# A helical minibinder against an ECF sigma factor

The target is an RNA polymerase sigma-70 factor of the ECF subfamily from Lentisphaerota, possibly a single domain of it.

Target sequence: MDDREAVFNHLIDEHLPMLRSVAYRITGNAADTDEAIQLALLSAWKKFDTFRGNAKMSSWVYRITVNASYDILRARERESRKLAAYATTPAVPENDSSDVERLEAAIAELPELYREAIVLGVLSDLDGRTAAERLGCSPNTLYQRIHKAKQLLRQTYREVQYE

Starting binder, 91 residues: PSLLLKMLAAAKKYEESGSEEDLDELHDLMVEFMEKNEDYAEMMKGMSEEDQEDIKEIIKEIIDLMAEDSKEGNGALIMFLLDFAEPFPPQ

The two are predicted to dock like this:
Amino acid sequence: MDDREAVFNHLIDEHLPMLRSVAYRITGNAADTDEAIQLALLSAWKKFDTFRGNAKMSSWVYRITVNASYDILRARERESRKLAAYATTPAVPENDSSDVERLEAAIAELPELYREAIVLGVLSDLDGRTAAERLGCSPNTLYQRIHKAKQLLRQTYREVQYE
Amino acid sequence: PSLLLKMLAAAKKYEESGSEEDLDELHDLMVEFMEKNEDYAEMMKGMSEEDQEDIKEIIKEIIDLMAEDSKEGNGALIMFLLDFAEPFPPQ
Repeated sequence: MDDREAVFNHLIDEHLPMLRSVAYRITGNAADTDEAIQLALLSAWKKFDTFRGNAKMSSWVYRITVNASYDILRARERESRKLAAYATTPAVPENDSSDVERLEAAIAELPELYREAIVLGVLSDLDGRTAAERLGCSPNTLYQRIHKAKQLLRQTYREVQYE
Repeated sequence: PSLLLKMLAAAKKYEESGSEEDLDELHDLMVEFMEKNEDYAEMMKGMSEEDQEDIKEIIKEIIDLMAEDSKEGNGALIMFLLDFAEPFPPQ
């Protein structure tokens, strides 16, 4: 028991900043990230006995964190669909545009500040520092703009689906 | 074209075909991105080779999950690829 708990706590303490970063990239906000981490830690502890104490322990924790993050994201999307379906949205098939074509259109409709952040910071092969320098902003500002741009893109997909 | 743009094209093929070959093509591009990207290279540097291979397998499982979700028209796989390719948060 003591060895089991000590190993688990050491793993979590060592990897927590990266686990939060991974979860945040999926969920897109701090509150859902914290929830994803809590669920992942609970799940990991409950299943710790299935782990054989080898070099896979860090990958196993990352796997559980990623799965918990996507579970939360899918639950939020399902809740949003229920609200839209209840309120106003007719079911209209969208069979003649691929997801990639819809992304390109959505990017074109972004406010310029967010569009250039996505185009230069994500769609190019530039690292984040170089992209921020070319845009004349700090890396922190670029990251925040990318995050906002992705939120707007997710909203556009949801709206197109329900119209 | 950037690696992300190639991944987006491969994702479109996979969404249309559902074939294992198209899944493997997308996965191979994502692995190439991880190998060439400075943020992912730094993250992987602290991991054993076994852990690195496990992460690559996890990505393939996520592709399947997101492709299944994207059948509802929500762009799940495409948005995952954007998440995957974005710069890591600054320190």

All structures and effects on binding described here are computed, and none is measured.

The binder rests its fifth helix against the target, with Ile78 and Leu82 on target Leu103 and Asp83 paired with target Lys150 and Arg154. The proline-rich tail that follows runs past target Arg25, Ile146 and Tyr143. The binder's N-terminus meets target residues Val122 to Asp125, while its fourth helix reaches target Arg63 and Tyr70.

Each round modifies the running best, initially this design, and only improvements are carried forward.

## Round 1: F84D

Binder Phe84, in helix 5, hydrogen-bonds through its backbone to target Arg25. Replacing it with aspartate is predicted to weaken binding. Asp84 forms a salt bridge with that arginine, but the binder shifts, and its Leu3 and Pro89 lose contact with target Asp125 and Tyr143, respectively. The new ion pair apparently cannot repay the disturbance.

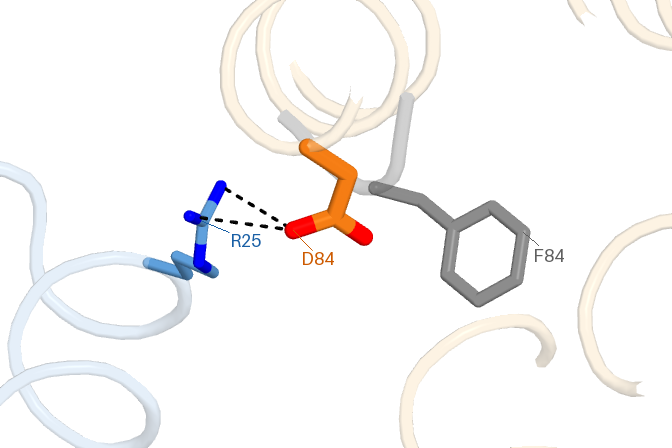
F84D beside target Arg25, with the old side chain in gray, the new one in orange and target residues in blue. Here and below, any dashes link polar atoms that lie close in one sampled model; a bond that most other predictions lack is treated as absent in the text.

## Round 2: D54T+N74Y

Binder Asp54, in helix 4, grazes target Lys56, and binder Asn74, in the loop before helix 5, grazes target Tyr157. Threonine and tyrosine together are predicted to be strongly deleterious. The variant cannot be placed reliably on the target, so contacts offer no explanation and neither substitution can be blamed alone.

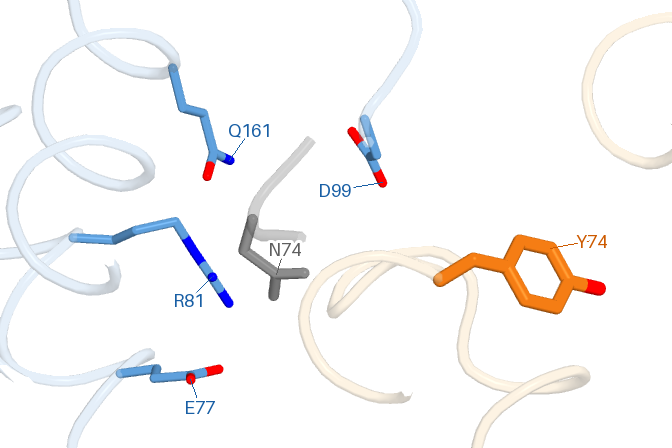
N74Y laid onto the earlier design's pose, near target Glu77, Arg81, Asp99 and Gln161.

## Round 3: L4P

Proline replaces binder Leu4, which lies against target Val122 and Leu123 at the start of helix 1. The substitution is predicted to strengthen binding greatly and enters the running best.

Pro4 keeps both contacts and adds target Ser124. Farther along the helix, binder Lys12 now meets target Val100 and Glu101, and binder Glu15 hydrogen-bonds to target Ser98. Proline is well tolerated in a helix's first turn, and its rigidity may seat this helix more favorably.

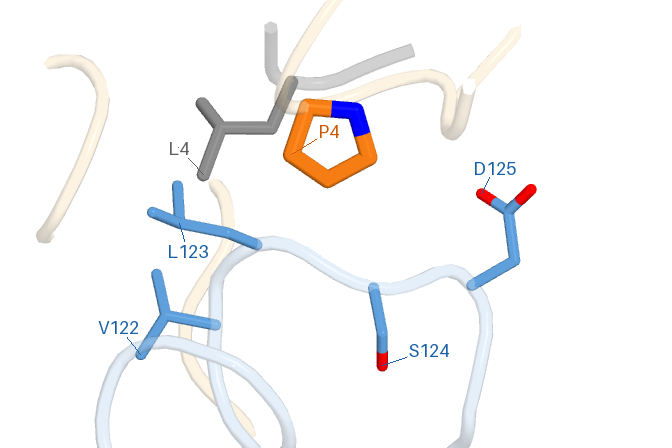
L4P against target Val122, Leu123, Ser124 and Asp125.

## Round 4: L65E

Binder Leu65, in helix 4, only brushes target Arg74. Glutamate here is predicted to be beneficial and is carried forward. It forms a salt bridge with target Arg63, while binder Met43, Met44 and Asp51 gain contacts with target Pro17, Met18 and His15, respectively. A carboxylate probably suits these arginine neighbors better than a hydrocarbon does.

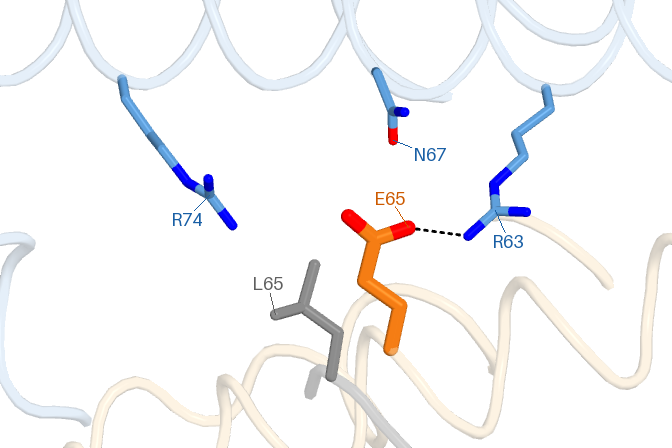
L65E with target Arg63, Asn67 and Arg74.

## Round 5: S2Y

Binder Ser2, just ahead of helix 1, hydrogen-bonds to the backbone of target Leu123 and touches target Ser124. A tyrosine in its place is predicted to weaken binding. Tyr2 lies against target Ser124 and Asp125, but the hydrogen bond is gone, as are distant contacts with target His15 and Met18. Serine's short reach likely positions its hydroxyl in a way tyrosine cannot copy.

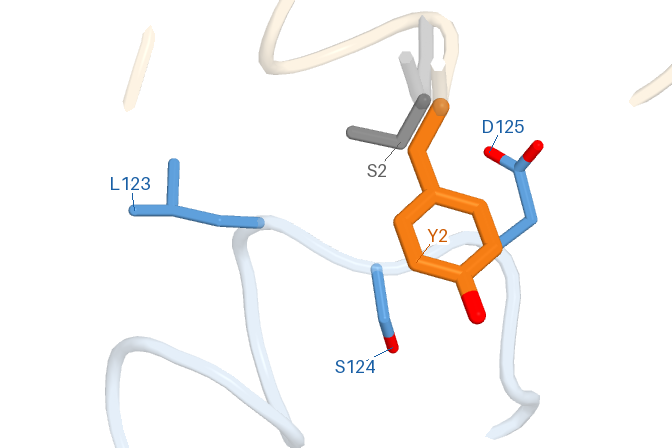
S2Y beside target Leu123, Ser124 and Asp125.

## Round 6: I58F

In helix 4, binder Ile58 nestles against target Ser59, Tyr62 and Arg63. Enlarging it to phenylalanine is predicted to be neutral. The ring trades target Ser59 for Val66, and binder Met43 and Met47 change partners, so gains and losses seem to cancel.

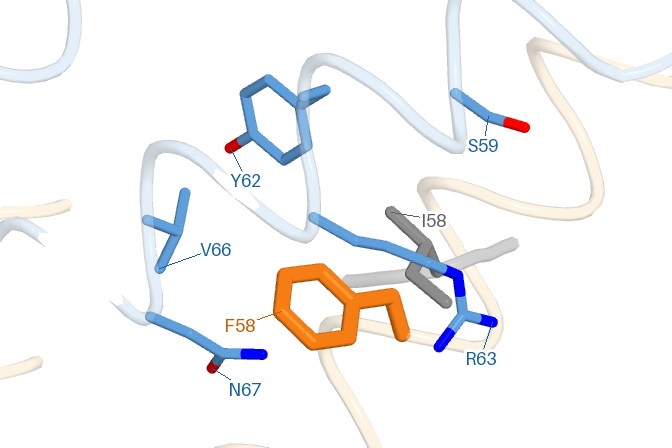
I58F among target Ser59, Tyr62, Arg63 and Val66.

## Round 7: D69E

Binder Asp69, also in helix 4, has no lasting contact with the target. Lengthening it to glutamate leaves predicted binding about the same. Glu69 reaches target Arg74 in a salt bridge, perhaps offset by contacts lost elsewhere with target His15 and Tyr62.

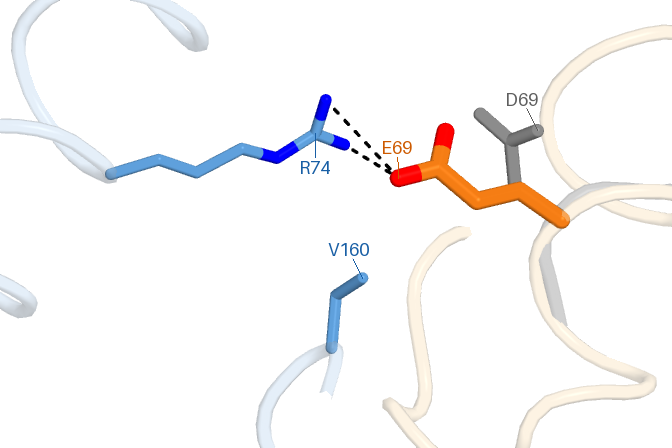
D69E near target Arg74 and Val160.

## Round 8: P90W

Near the tip of the tail, binder Pro90 rests on target Pro139, Asn140 and Tyr143. Tryptophan is predicted to be deleterious here. It finds no stable partner, and binder Met44 and Asp51 also lose contacts. This patch appears to fit a compact ring better than a bulky indole.

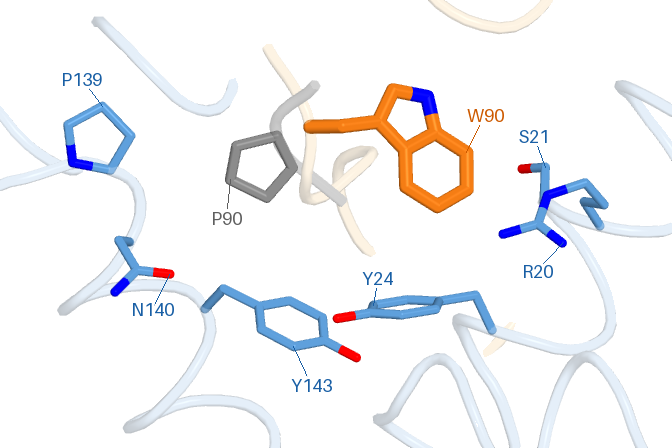
P90W with target Tyr24, Pro139, Asn140 and Tyr143.

## Round 9: A85L

Leucine replaces binder Ala85, which ends helix 5 in glancing contact with target Val122. The predicted effect is neutral. Leu85 packs against that valine, but binder Leu5 loses target Leu123, among other rearrangements. There seems to be room for a larger nonpolar group, though no net reward.

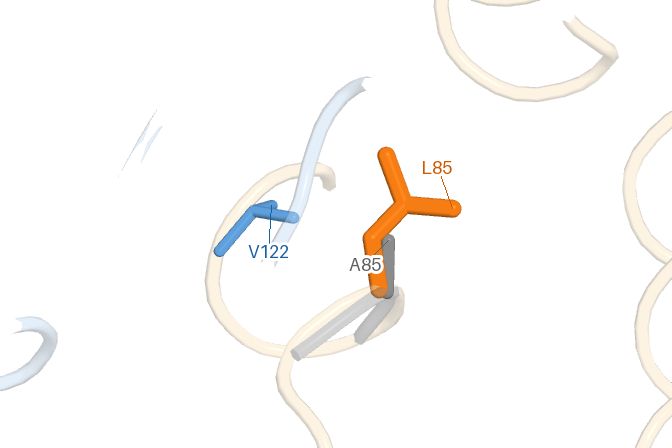
A85L facing target Val122.

## Round 10: M79N+E86T

Binder Met79, in helix 5, lies against target Lys150, Arg154 and Tyr157. Binder Glu86, in the tail, touches target Arg25, Val122 and Ile146, hydrogen-bonds to target Tyr143 and forms a salt bridge with target Lys150. Changing them to asparagine and threonine is predicted to strengthen binding, and both join the running best.

Asn79 retains only target Arg154, while Thr86 touches target Arg25 and Tyr143 and hydrogen-bonds to target Lys150. Elsewhere, binder Ile55 takes over from Met44 on target Met18. The smaller polar residues may fit more easily, but the reduced local contacts do not explain the gain, and neither substitution can be credited alone.

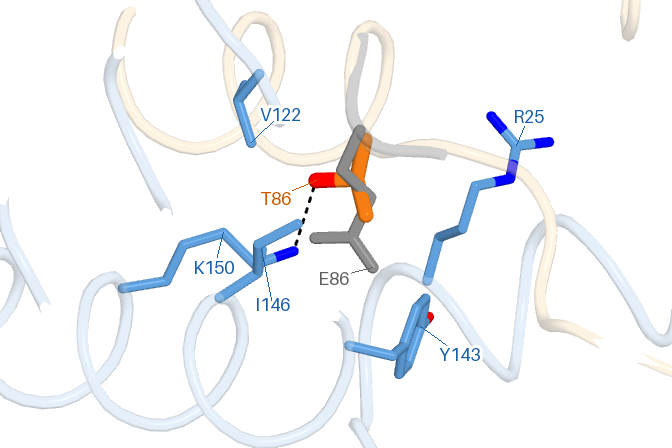
E86T among target Arg25, Val122, Tyr143, Ile146 and Lys150.

## Round 11: A85E

Binder Ala85, now lightly touching target Gly121 and Val122, becomes glutamate. This is predicted to weaken binding severely, and no trustworthy pose emerges. Since leucine is tolerated here, the likely problem is charge: a carboxylate would have to shed water beside a nonpolar surface.

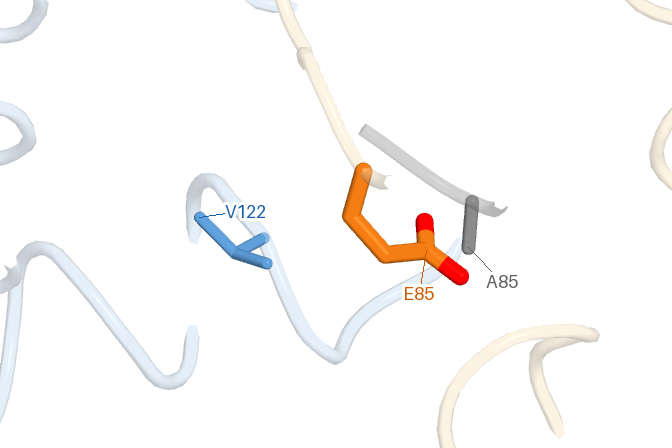
A85E beside target Val122.

## Round 12: D83G

In helix 5, binder Asp83 touches target Ile26, hydrogen-bonds to target Tyr70 and forms a salt bridge with target Lys150. Reducing it to glycine is predicted to be strongly deleterious. Only a faint contact with the lysine remains, and helix 4 loses some packing on target Tyr62 and Met18. The aspartate probably anchors several target helices at once, and glycine may also loosen the binder's own helix.

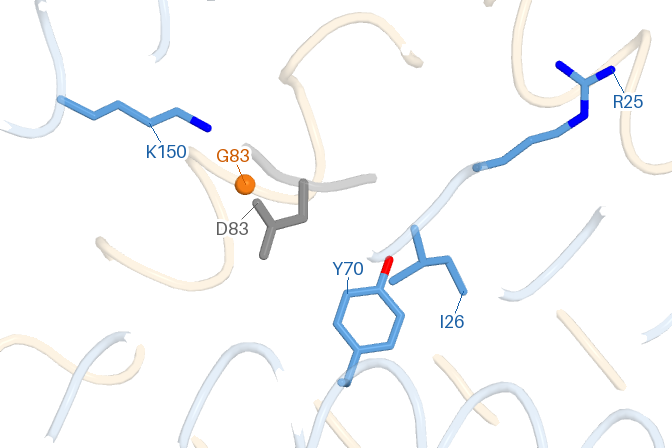
D83G with target Arg25, Ile26, Tyr70 and Lys150.

## Round 13: N79E

Glutamate replaces binder Asn79, whose sole partner is target Arg154. The substitution is predicted to be neutral. Glu79 forms salt bridges with target Arg74, Arg154 and Arg158 and touches target Tyr70 and Tyr157, but it also approaches target Glu77. That repulsion, with the cost of desolvation, may cancel the attraction.

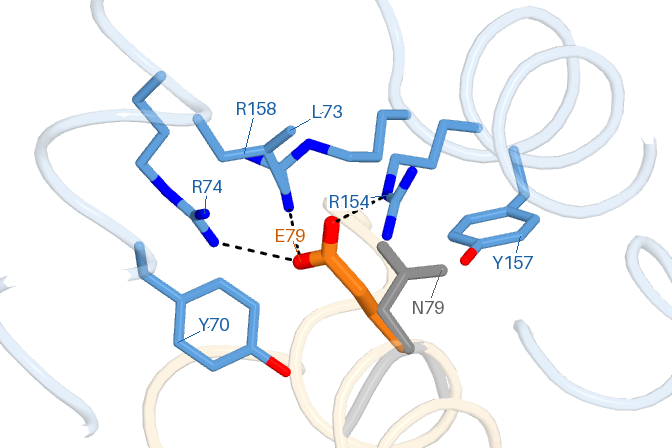
N79E among target Tyr70, Arg74, Arg154, Tyr157 and Arg158.

## Round 14: E72G

Binder Glu72 skims target Arg158 from the end of helix 4. With glycine there, predicted binding is essentially unchanged. Gly72 has no persistent partner and binder Ile78 loses target Val100, which suggests that neither contact contributes much.

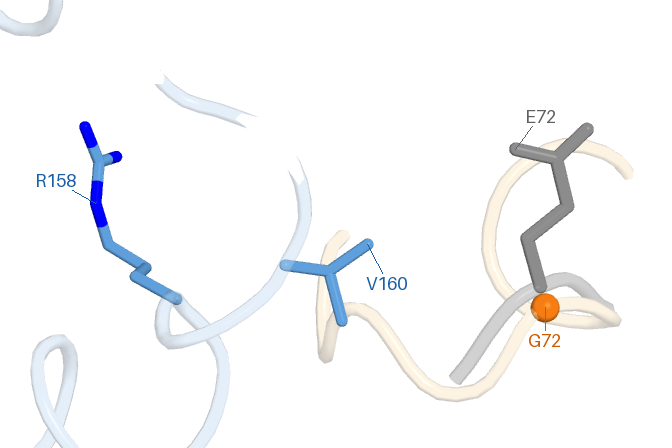
E72G near target Arg158 and Val160.

## Round 15: E15D

In helix 1, binder Glu15 hydrogen-bonds to target Ser98 and the backbone of target Asp99 and Val100, while sitting near that aspartate's negative charge. Shortening the glutamate to aspartate is predicted to be neutral. Asp15 scarcely reaches the target and the hydrogen bonds disappear. Their value may have been largely offset by the repulsion.

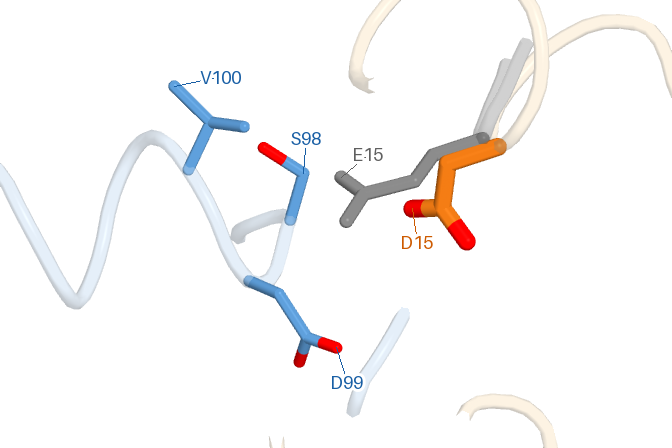
E15D beside target Ser98, Asp99 and Val100.

## Round 16: E65D+E72L

In helix 4, binder Glu65 pairs with target Arg63, and binder Glu72 lies at the edge of target Arg158. Substituting aspartate and leucine makes no appreciable difference to predicted binding. Asp65 preserves the salt bridge, and Leu72 merely grazes target Val160. Charge may matter more than length at binder position 65, although this pair does not isolate the effect.

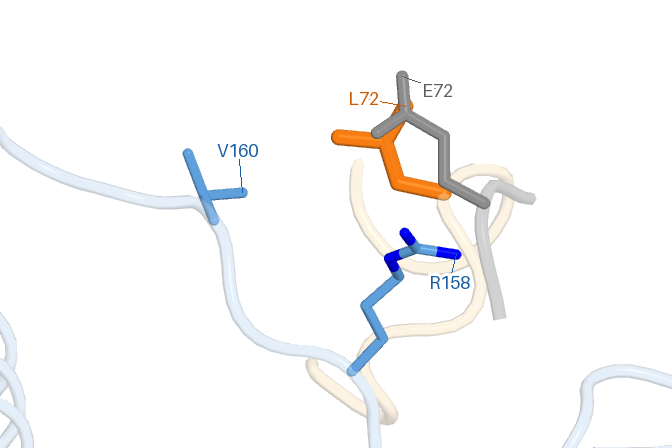
E72L near target Arg158 and Val160.

## L4P+L65E+M79N+E86T

The best design of the series carries these four substitutions and is predicted to bind far more strongly than the start, with a confidently modelled interface.

Final sequence: PSLPLKMLAAAKKYEESGSEEDLDELHDLMVEFMEKNEDYAEMMKGMSEEDQEDIKEIIKEIIDEMAEDSKEGNGALINFLLDFATPFPPQ

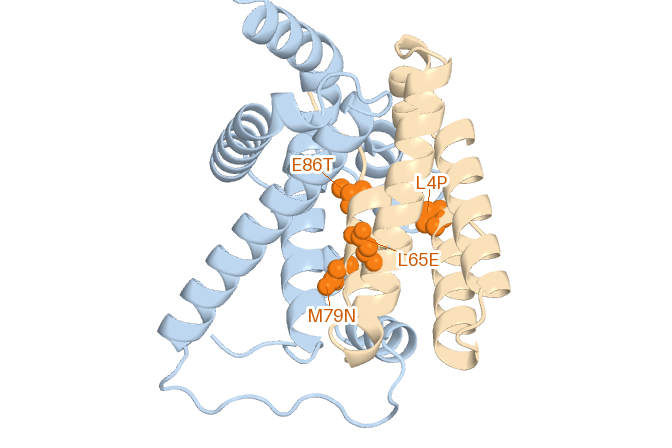
The final complex, with the target in pale blue, the binder in pale orange and the side chains of L4P+L65E+M79N+E86T as orange spheres.

## What the target wants

At the binder's N-terminus, the predictions favor a small hydrogen-bonding residue at position 2 and proline at 4, both against target Leu123. Along helix 4, they favor an acid at 65 facing target Arg63, beside nonpolar packing on target Tyr62, where position 58 accepts isoleucine or phenylalanine.

In helix 5 and the tail, they favor aspartate at 83 between target Tyr70 and Lys150, a nonpolar residue at 85, the binder pair Asn79 and Thr86, and a compact proline at 90. Binder Ile78 and Leu82 cover target Leu103, though neither is varied here. Binder positions 15, 69 and 72 appear permissive.

The predictions disfavor bulky aromatics at binder positions 2 and 90, acids at 84 and 85, glycine at 83, and the combination D54T+N74Y. Despite the target's many basic residues, an added salt bridge is no guarantee of stronger predicted binding: it accompanies a gain at binder position 65, no change at 69 or 79, and a loss at 84.